Design review of an antibody Fv against baseplate assembly protein W

The target was baseplate assembly protein W from Gammaproteobacteria, and the sequence used may be a single domain of it.

Target sequence: MKFTGMDCHNGRALSDSDHIRQSITDILMTPIGARVMRREYGSLLPNLIDQPQNPALRLKIMSACYMALLRWEPRIRLQTINYLRSDQGELSVEISGVNVQNDTQLLISIPVR

Starting Fv: VH: QVQLVQSGAEVKKPGSSVKVSCKASGGTYSIYIISWVRQAPGQGLEWMGWIEITFGIENYAQKFQGRVIITADESSNTAYMELNSLKSEDTAVYYCAKHKVKISESGTINPYDYLDIWGQGTMVTVSS VL: DIVLTQTPLSLPVSLGDQASISCRSSQSLLLSSGDNDLHWYLQKPGQSPKLLIYKASNRASGVPDRFSGSGSGTDFTLKISRVEAEDLGVYFCSQDRLAQHYTFGAGTKLELK

The predicted pose of the binder on its target:
């Protein structure tokens, strides 16, 4: 059984959990207004990551990610969202939550820069 | 310490619209998610939808899609619920209520998503 | 939609009685964490609803210990060990298992005989 057909990068079918991970990435990295047929879809994350980095912006980024996923990805019940910088200066959003369909824990890391 | 103050009672004719406000004050939360819940006289509670004030992101109960418009004004920290094409069965007290959810300074989400703070309610009477 | 069925709909009591109110869910409210997404509210005459119990068994701040919640999965109970005059009103259970869709039971009116 397939959820959305083939992954365009490598041509393989996606599992249920992989489908949720791909959906979360798509939601967070799609600027609101970018889709012609669904202009509310996406998040403010792409707009916010271009701003000067500070503690107030970090909180705003985590809040924006939470609200976008609450709206657009109902299969995950969110527990944590962290906006993190690696030792090499890479920025990422780390999300933990529960897949409400099968009650399993999900941990997702999305590189944003 | 958060307080929700709603606009006053309204009397409306069938076919008209009503817009109820809910101003949030106090507290130091990063997220203000406000639900609208109505209660017809002598009846139970019926969830209508929610909005987060800062980002204007909303969600509606299926029953009310197409008739209710929930909006927010971040500058005044106020949520609004507009109900269109009013009928006599829309006579009810309309409550706003705040979700417990918050994001801590460390980035941890408080996972409690229940309605801990309620407004005083707004009576809307629809009669000819 | 998850349906919550409360029994009884009316519960006449004398002051000092024990009271027991049931809430049954059409779907399990139990999460993999062990938490149940069921909450109890009291609406006193002329007032807004007020949270009593969250996550099936946790008393909200300021709620007397004569109130207790129990149950798991589909069956939940609210108990009052010794009813006082300020306990009169309508009790509602609610759920948020599907993260974005809230429902309430029809209510149980606790009233004097």
């Amino acid at each position: 059984m397939k959820f959305t057909g083939m992954d365009c990068h490598n041509g393989r079918a996606l599992s249920d959990s992989d489908h949720i991970r791909q959906s979360i990435t798509d939601i967070l990295m799609t600027p609101i207004g970018a889709r012609v047929m669904r202009r509310e879809y996406g998040s403010l994350l792409p707009n916010l990551i271009d701003q000067p980095q500070n503690p107030a912006l970090r909180l705003k980024i985590m809040s924006a990610c939470y609200m976008a996923l609450l709206r657009w990805e109902p299969r995950i019940r969110l527990q944590t969202i962290n906006y993190l910088r690696s030792d090499q200066g890479e920025l990422s959003v780390e999300i933990s939550g529960v897949n409400v369909q099968n009650d399993t824990q999900l941990l997702i890391s999305i590189p944003v820069r | 310490q958060v307080q929700l103050v709603q606009s006053g009672a309204e009397v409306k004719k069938p076919g008209s619209s009503v817009k109820v406000s809910c101003k949030a004050s106090g507290g130091t939360y990063s997220i203000y998610i406000i639900s609208w819940v109505r209660q017809a006289p002598g009846q139970g509670l019926e969830w209508m939808g929610w909005i987060e004030i800062t980002f204007g992101i909303e969600n509606y109960a299926q029953k009310f899609q197409g008739r209710v418009i929930i909006t927010a004004d971040e500058s005044s920290n106020t949520a609004y619920m507009e109900l269109n094409s009013l009928k006599s069965e829309d006579t009810a007290v309309y409550y706003c209520a705040k979700h417990k959810v918050k994001i801590s300074e460390s980035g941890t989400i408080n996972p409690y998503d229940y309605l801990d703070i309620w407004g005083q309610g707004t009576m809307v009477t629809v009669s000819s | 939609d998850i349906v919550l069925t409360q029994t009884p709909l009316s519960l006449p009591v004398s002051l000092g009685d024990q009271a027991s109110i049931s809430c049954r869910s059409s779907q399990s409210l139990l999460l993999s964490s062990g938490d149940n997404d069921l909450h109890w509210y009291l609406q006193k005459p002329g007032q807004s609803p007020k949270l009593l119990i969250y996550k099936a068994s946790n008393r909200a701040s300021g709620v007397p210990d004569r109130f207790s919640g129990s149950g798991s999965g589909t069956d939940f109970t609210l108990k009052i060990s010794r009813v006082e005059a300020e306990d009169l009103g309508v009790y509602f259970c609610s759920q948020d298992r599907l993260a974005q869709h809230y429902t309430f039971g029809a209510g149980t009116k606790l009233e004097l005989k």

The site covered a helical face from R58 to R71, a neighbouring strand from R77 to N82, and a patch around V100 and D103. Target residues carry no prefix, while H: and L: mark the binder's heavy and light chains, each numbered sequentially rather than by an antibody scheme. In the starting design, the heavy-chain loops covered the helix, CDR-H3 also ran along the strand, and the light chain reached L70, R77, V100 and D103. All structures and binding outcomes here were computed, and none was measured.

Each variant was built on and compared with the template, meaning the best design up to that point. The starting Fv was the first template.

1. With H:I57→E + H:S106→L, the binder was predicted to bind the target worse. In the template, H:I57 of CDR-H2 lay against M67 and R71, while H:S106 of CDR-H3 only grazed R58 and N82. The variant could not be placed reliably on the target, so its new contacts were unknown. Glutamate might seem a natural partner for R71, but it would also put a charge against M67 and beside H:E58, itself already close to the target's E40. That was a plausible cost, although the leucine could also have been responsible. The template was kept.

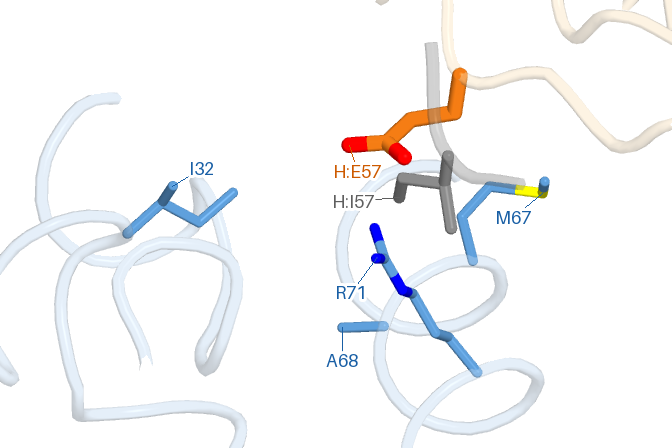
H:I57→E is shown near M67, A68 and R71, with the old side chain in gray, the new one in orange and target residues in blue. In every panel, a dashed line is a polar contact in that particular model; the text goes by what most predictions agree on, which may be fewer bonds.

2. H:G107→L rendered the binder far less potent than the template in the prediction, and was dropped. H:G107 in CDR-H3 had made a backbone-to-backbone hydrogen bond with I81 on the target strand. No dependable bound structure emerged with leucine. Glycine fits tight spaces and adopts backbone angles that other residues resist, so a bulky side chain probably crowded the strand or bent the loop away from it.

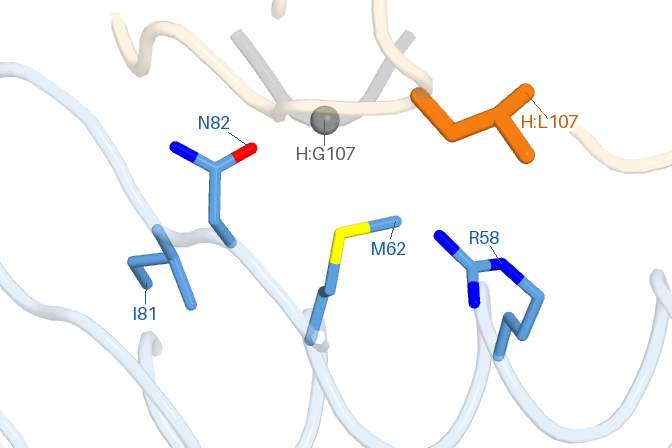
H:G107→L is shown with R58, M62, I81 and N82.

3. The sequence containing H:I109→P was predicted to bind much more loosely. H:I109, also in CDR-H3, had done double duty: its side chain nestled among Y66, Q79, T80 and I81, and its backbone hydrogen-bonded to that of Q79. The variant's position on the target was uncertain. Proline has no amide hydrogen to donate, restricts the backbone and reaches less far than isoleucine, so it probably compromised both roles. Isoleucine stayed.

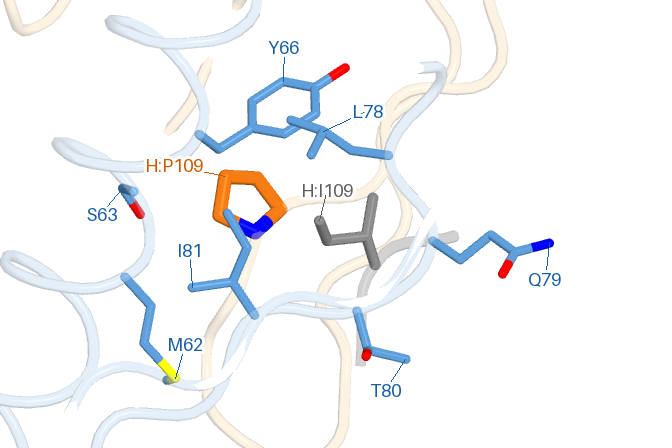
H:I109→P is shown near Y66 and L78 to I81, with the variant laid onto the earlier design's pose.

4. For H:I109→E + L:D96→Y versus the template, the prediction was that the variant bound more weakly. No trustworthy complex was obtained. Glutamate would bring a charge into the space that isoleucine had filled between Y66 and the strand, while tyrosine would remove the salt bridge from L:D96 in CDR-L3 to R77. Either could have caused the loss, and neither was retained.

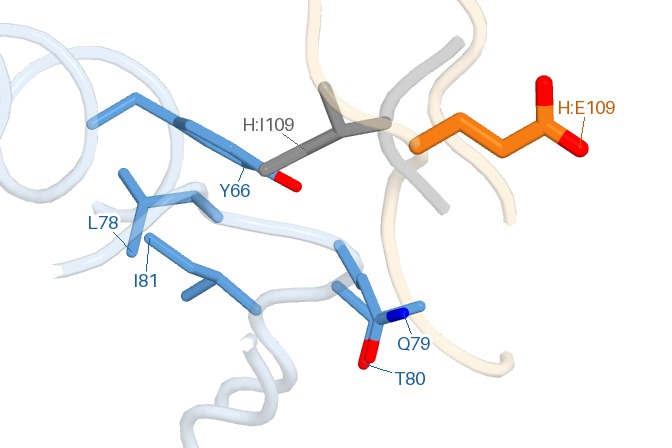
H:I109→E is shown with Y66, L78, Q79, T80 and I81.

5. When H:I109→R was made, the binder was predicted to bind far worse. Arginine could in principle keep the backbone bond to Q79, yet the variant found no well-defined fit. This suggested that the isoleucine side chain mattered in its own right, and that a long, charged group was a poor replacement against Y66 and I81. The contacts did not explain why the earlier pair containing glutamate had lost less. The template was unchanged.

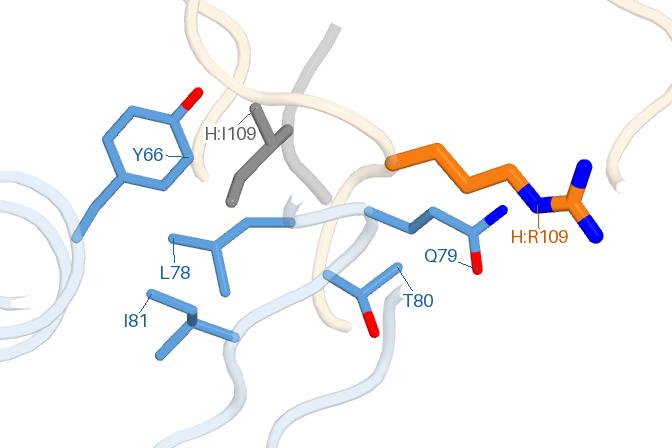
H:I109→R is shown beside Y66 and the strand residues L78 to I81.

6. H:F55→Y lowered the binder's predicted potency relative to the template. The H:F55 ring in CDR-H2 had rested among L44, K60, S63 and A64, and the tyrosine variant had no reliable binding geometry. Tyrosine adds only a hydroxyl, but that group needs room and a hydrogen-bond partner or water. The likely reading was that this snug spot suited a wholly nonpolar ring, and phenylalanine was kept.

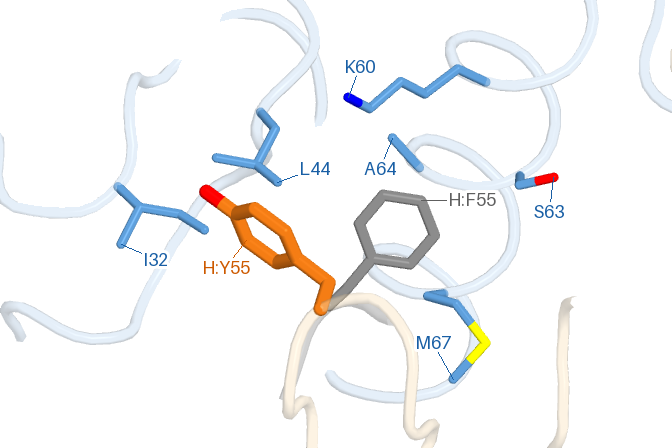
H:F55→Y is shown near L44, K60, S63 and A64, with the variant superposed on the earlier design's pose.

7. The sequence containing H:F55→W + H:I103→F bound the target more loosely in the model. Both substitutions enlarged side chains facing the helix, where H:F55 had met K60, S63 and A64 and H:I103 of CDR-H3 had met M62 and S63. The resulting complex was too uncertain to interpret. Crowding was a reasonable guess, though it could not be assigned to either position. Both were discarded.

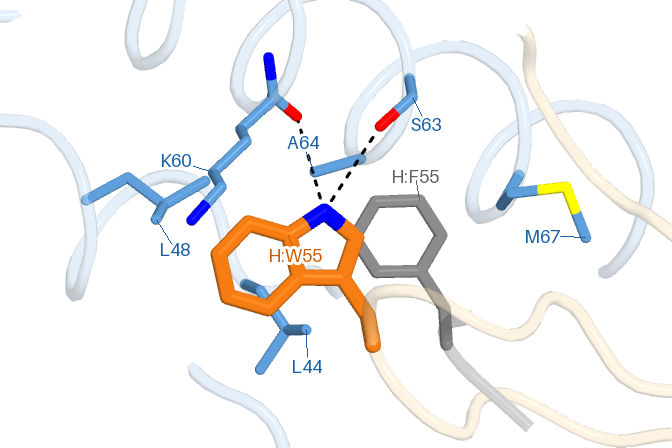
H:F55→W is shown with L44, L48, K60, S63, A64 and M67.

8. Set against the template, the L:L31→P variant was predicted to bind about the same. Leucine at this CDR-L1 position had leaned on R77, and proline did likewise. Elsewhere, H:I103 picked up contact with Y66 and H:I109 with L78, without a clear net benefit. A smaller nonpolar residue was apparently enough here, and the loop seemed to tolerate proline's constraint. With nothing gained, the substitution was not carried forward.

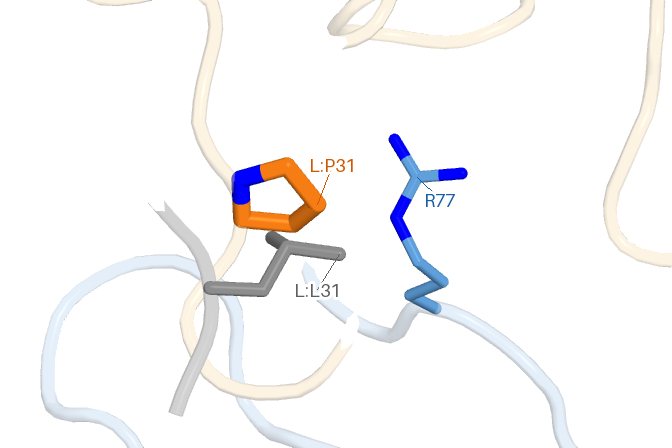
L:L31→P is shown next to R77.

9. With H:S30→G + H:I103→V in place, the binder was expected to bind worse. H:S30 in CDR-H1 had touched L59, and H:I103 had covered M62 and S63. Each substitution removed side-chain atoms from the same end of the helix, so thinner packing was a plausible cause. The variant's placement was too doubtful to confirm this or to separate the two effects, and the template stood.

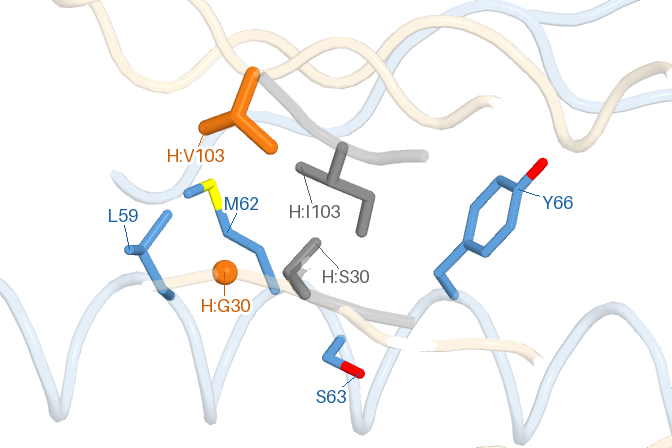
H:I103→V and H:S30→G are shown with L59, M62, S63 and Y66.

10. H:S30→Y + H:F55→Y left the binder less potent than the template, as modelled. A large ring replaced the small serine beside L59, and the hydroxyl returned to the ring that had sat by L44 and A64. No convincing arrangement on the target resulted. H:F55→Y alone had already been unfavorable and could account for the result. Tyrosine at H:30 evidently did not rescue it, but its own effect remained unknown. Neither was kept.

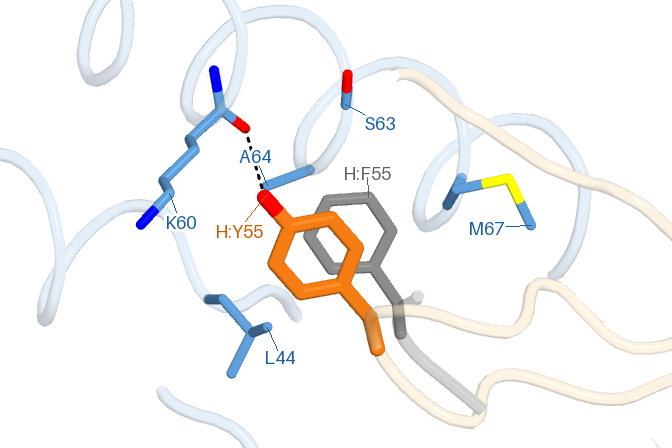
H:F55→Y is shown among L44, K60, S63, A64 and M67.

11. The sequence containing H:V101→I + L:L31→S was computed to bind more loosely. H:V101 in CDR-H3 had lain against Y66, and L:L31 against R77; their replacements could not be located with confidence. Isoleucine's extra carbon may have crowded Y66, or serine may have given up nonpolar contact with R77 that both leucine and proline had supplied. The pair did not distinguish these explanations and was set aside.

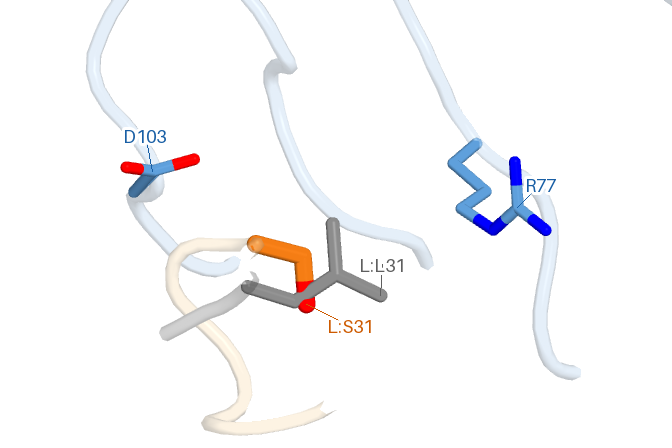
L:L31→S is shown with R77 and D103, with the variant laid onto the earlier design's pose.

12. Comparing H:N59→D + H:I109→G with the template, the variant was predicted to bind far more weakly. H:N59 in CDR-H2 had only brushed R71, whereas H:I109 had bridged Y66 and the strand. The model gave no credible complex. Glycine would empty that space and loosen the backbone that paired with Q79. Given the other losses at H:109, it was the likelier cause, although the aspartate was never tested alone. The template remained.

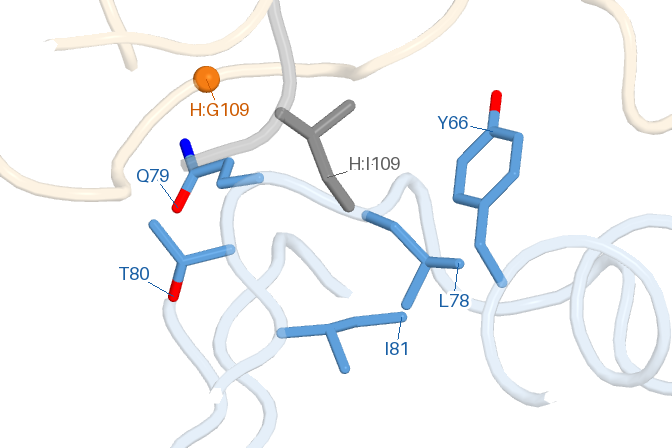
H:I109→G is shown near Y66 and L78 to I81, with the variant superposed on the earlier design's pose.

13. Once H:I31→S + H:W50→Y were introduced, predicted binding was worse. H:I31 in CDR-H1 had contacted S63 and Y66, and H:W50 in CDR-H2 had covered M67 and L70. The variant's contacts could not be established. Both replacements were smaller and offered less nonpolar surface, which probably weakened coverage of the helix, though their shares of the loss were unknown. Both were rejected.

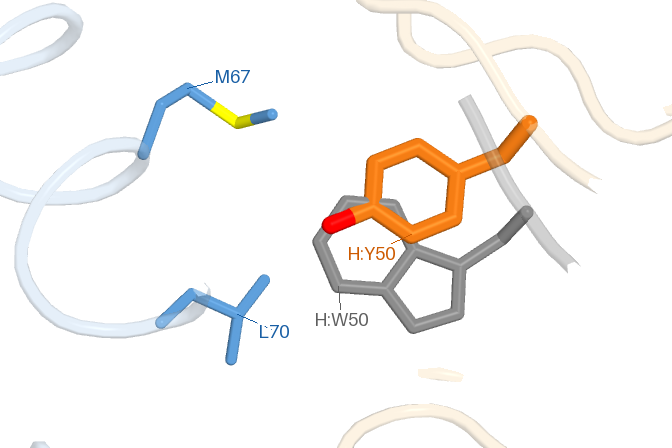
H:W50→Y is shown with M67 and L70.

14. H:I103→L + L:D37→Y made the binder far more potent than the template in the prediction. Where isoleucine had touched M62 and S63, leucine now met L59. In CDR-L1, L:D37 had formed a salt bridge with R77, and tyrosine lay against that arginine instead. CDR-H3 also engaged the strand more fully: H:T108 contacted N82, H:N110 hydrogen-bonded to the Q79 backbone, and the H:Y112 backbone bonded to R77. Leucine's different branching may have seated the loop better, and an aromatic ring can make a favorable partner for arginine's flat, charged end. Neither substitution was tested alone, so the credit belonged to the pair, which formed the new template.

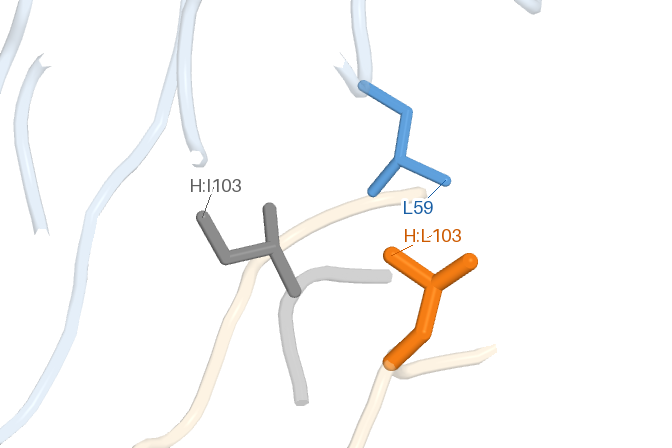
H:I103→L is shown beside L59, with the old binder laid onto the new pose.

15. The sequence containing L:S33→N bound with essentially unchanged tightness in the model. Serine at this CDR-L1 position had made only glancing contact with Q79, V98 and Q105, and the larger asparagine settled against Q79 and V98. Its neighbour L:S32 exchanged a side-chain hydrogen bond to Q105 for one from its backbone. These shifts at the edge of the interface appeared to matter little, and the substitution was not adopted.

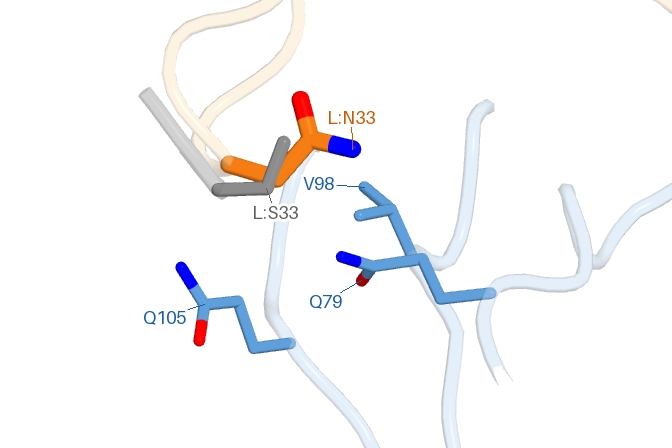
L:S33→N is shown with Q79, V98 and Q105.

16. The H:D113→E variant and the template were predicted to bind about equally. H:D113 in CDR-H3 had hydrogen-bonded to Y66. The longer glutamate kept that bond, rested against Y66 and reached R77 for a salt bridge, while L:S32 lost its hydrogen bond to Q105. That loss, or the cost of ordering a more flexible side chain, may have offset the gains. Aspartate was retained.

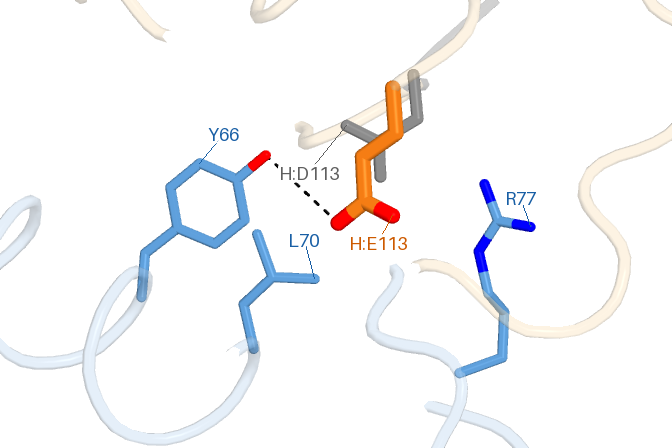
H:D113→E is shown with Y66, L70 and R77.

17. With H:P111→D, the binder was predicted to bind the target better. Proline in CDR-H3 had sat against Y66, L78 and Q79, and aspartate traded that packing for a salt bridge with R77. Around it, H:I31 gained contact with Y66, H:N59 with R71 and H:L103 with M62. Meanwhile H:I33 lost contact with Y66, H:T108 with T80, and the H:G107 backbone lost a bond to R58. The charge pairing probably helped, but a salt bridge to R77 from H:E113 had brought no net gain, so its placement or the release of proline's constraint may also have mattered. This variant became the template.

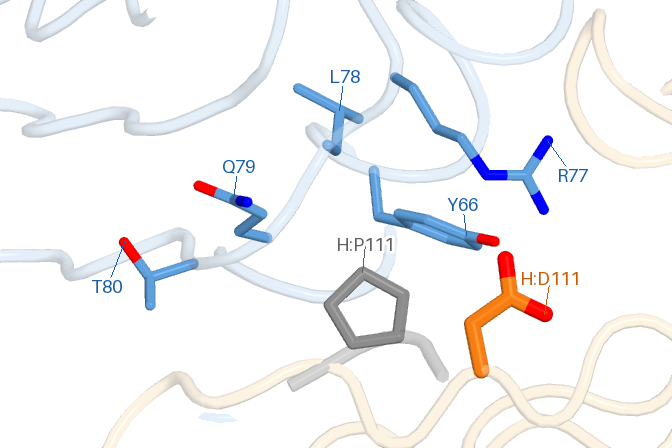
H:P111→D is shown with Y66, R77, L78, Q79 and T80.

The best design overall carried H:I103→L + H:P111→D + L:D37→Y. It was predicted to bind far better than the starting Fv, with moderate confidence in the modelled interface.

Final Fv: VH: QVQLVQSGAEVKKPGSSVKVSCKASGGTYSIYIISWVRQAPGQGLEWMGWIEITFGIENYAQKFQGRVIITADESSNTAYMELNSLKSEDTAVYYCAKHKVKLSESGTINDYDYLDIWGQGTMVTVSS VL: DIVLTQTPLSLPVSLGDQASISCRSSQSLLLSSGDNYLHWYLQKPGQSPKLLIYKASNRASGVPDRFSGSGSGTDFTLKISRVEAEDLGVYFCSQDRLAQHYTFGAGTKLELK

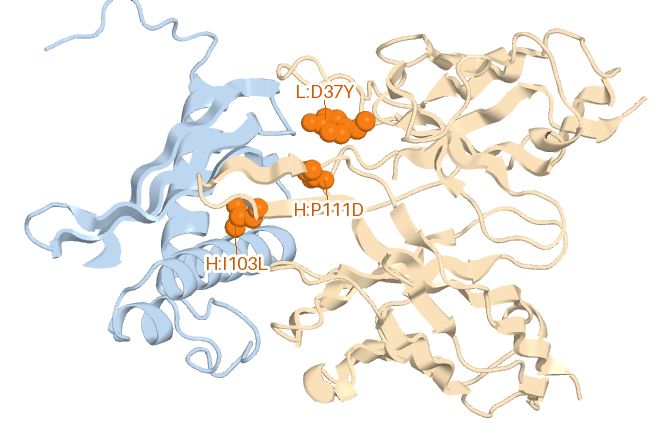
The whole final complex is shown with the target in pale blue, the binder in pale orange and the side chains that differ from the start as orange spheres.

Along the helix, the predictions favored closely fitting nonpolar side chains: phenylalanine at H:55 against L44, K60, S63, A64 and M67, and leucine at H:103 against L59, M62 and S63. H:W50 and H:I57 covered M67 and R71, and H:I31 and H:V101 met Y66. Those positions, like H:103, were changed only in pairs, so their individual requirements were less certain. Along the strand, the predictions favored glycine at H:107 and isoleucine at H:109, with their backbones bonded to I81 and Q79. Around R77, they favored a mix of acidic and aromatic partners, with salt bridges from H:D111, H:D113 and L:D96, and L:Y37 both touching and hydrogen-bonding to the arginine. L:31, L:33 and H:113 each tolerated a substitution without benefit. The changes the predictions most clearly argued against were bulk at H:107, proline or arginine at H:109, and a hydroxyl on the H:55 ring.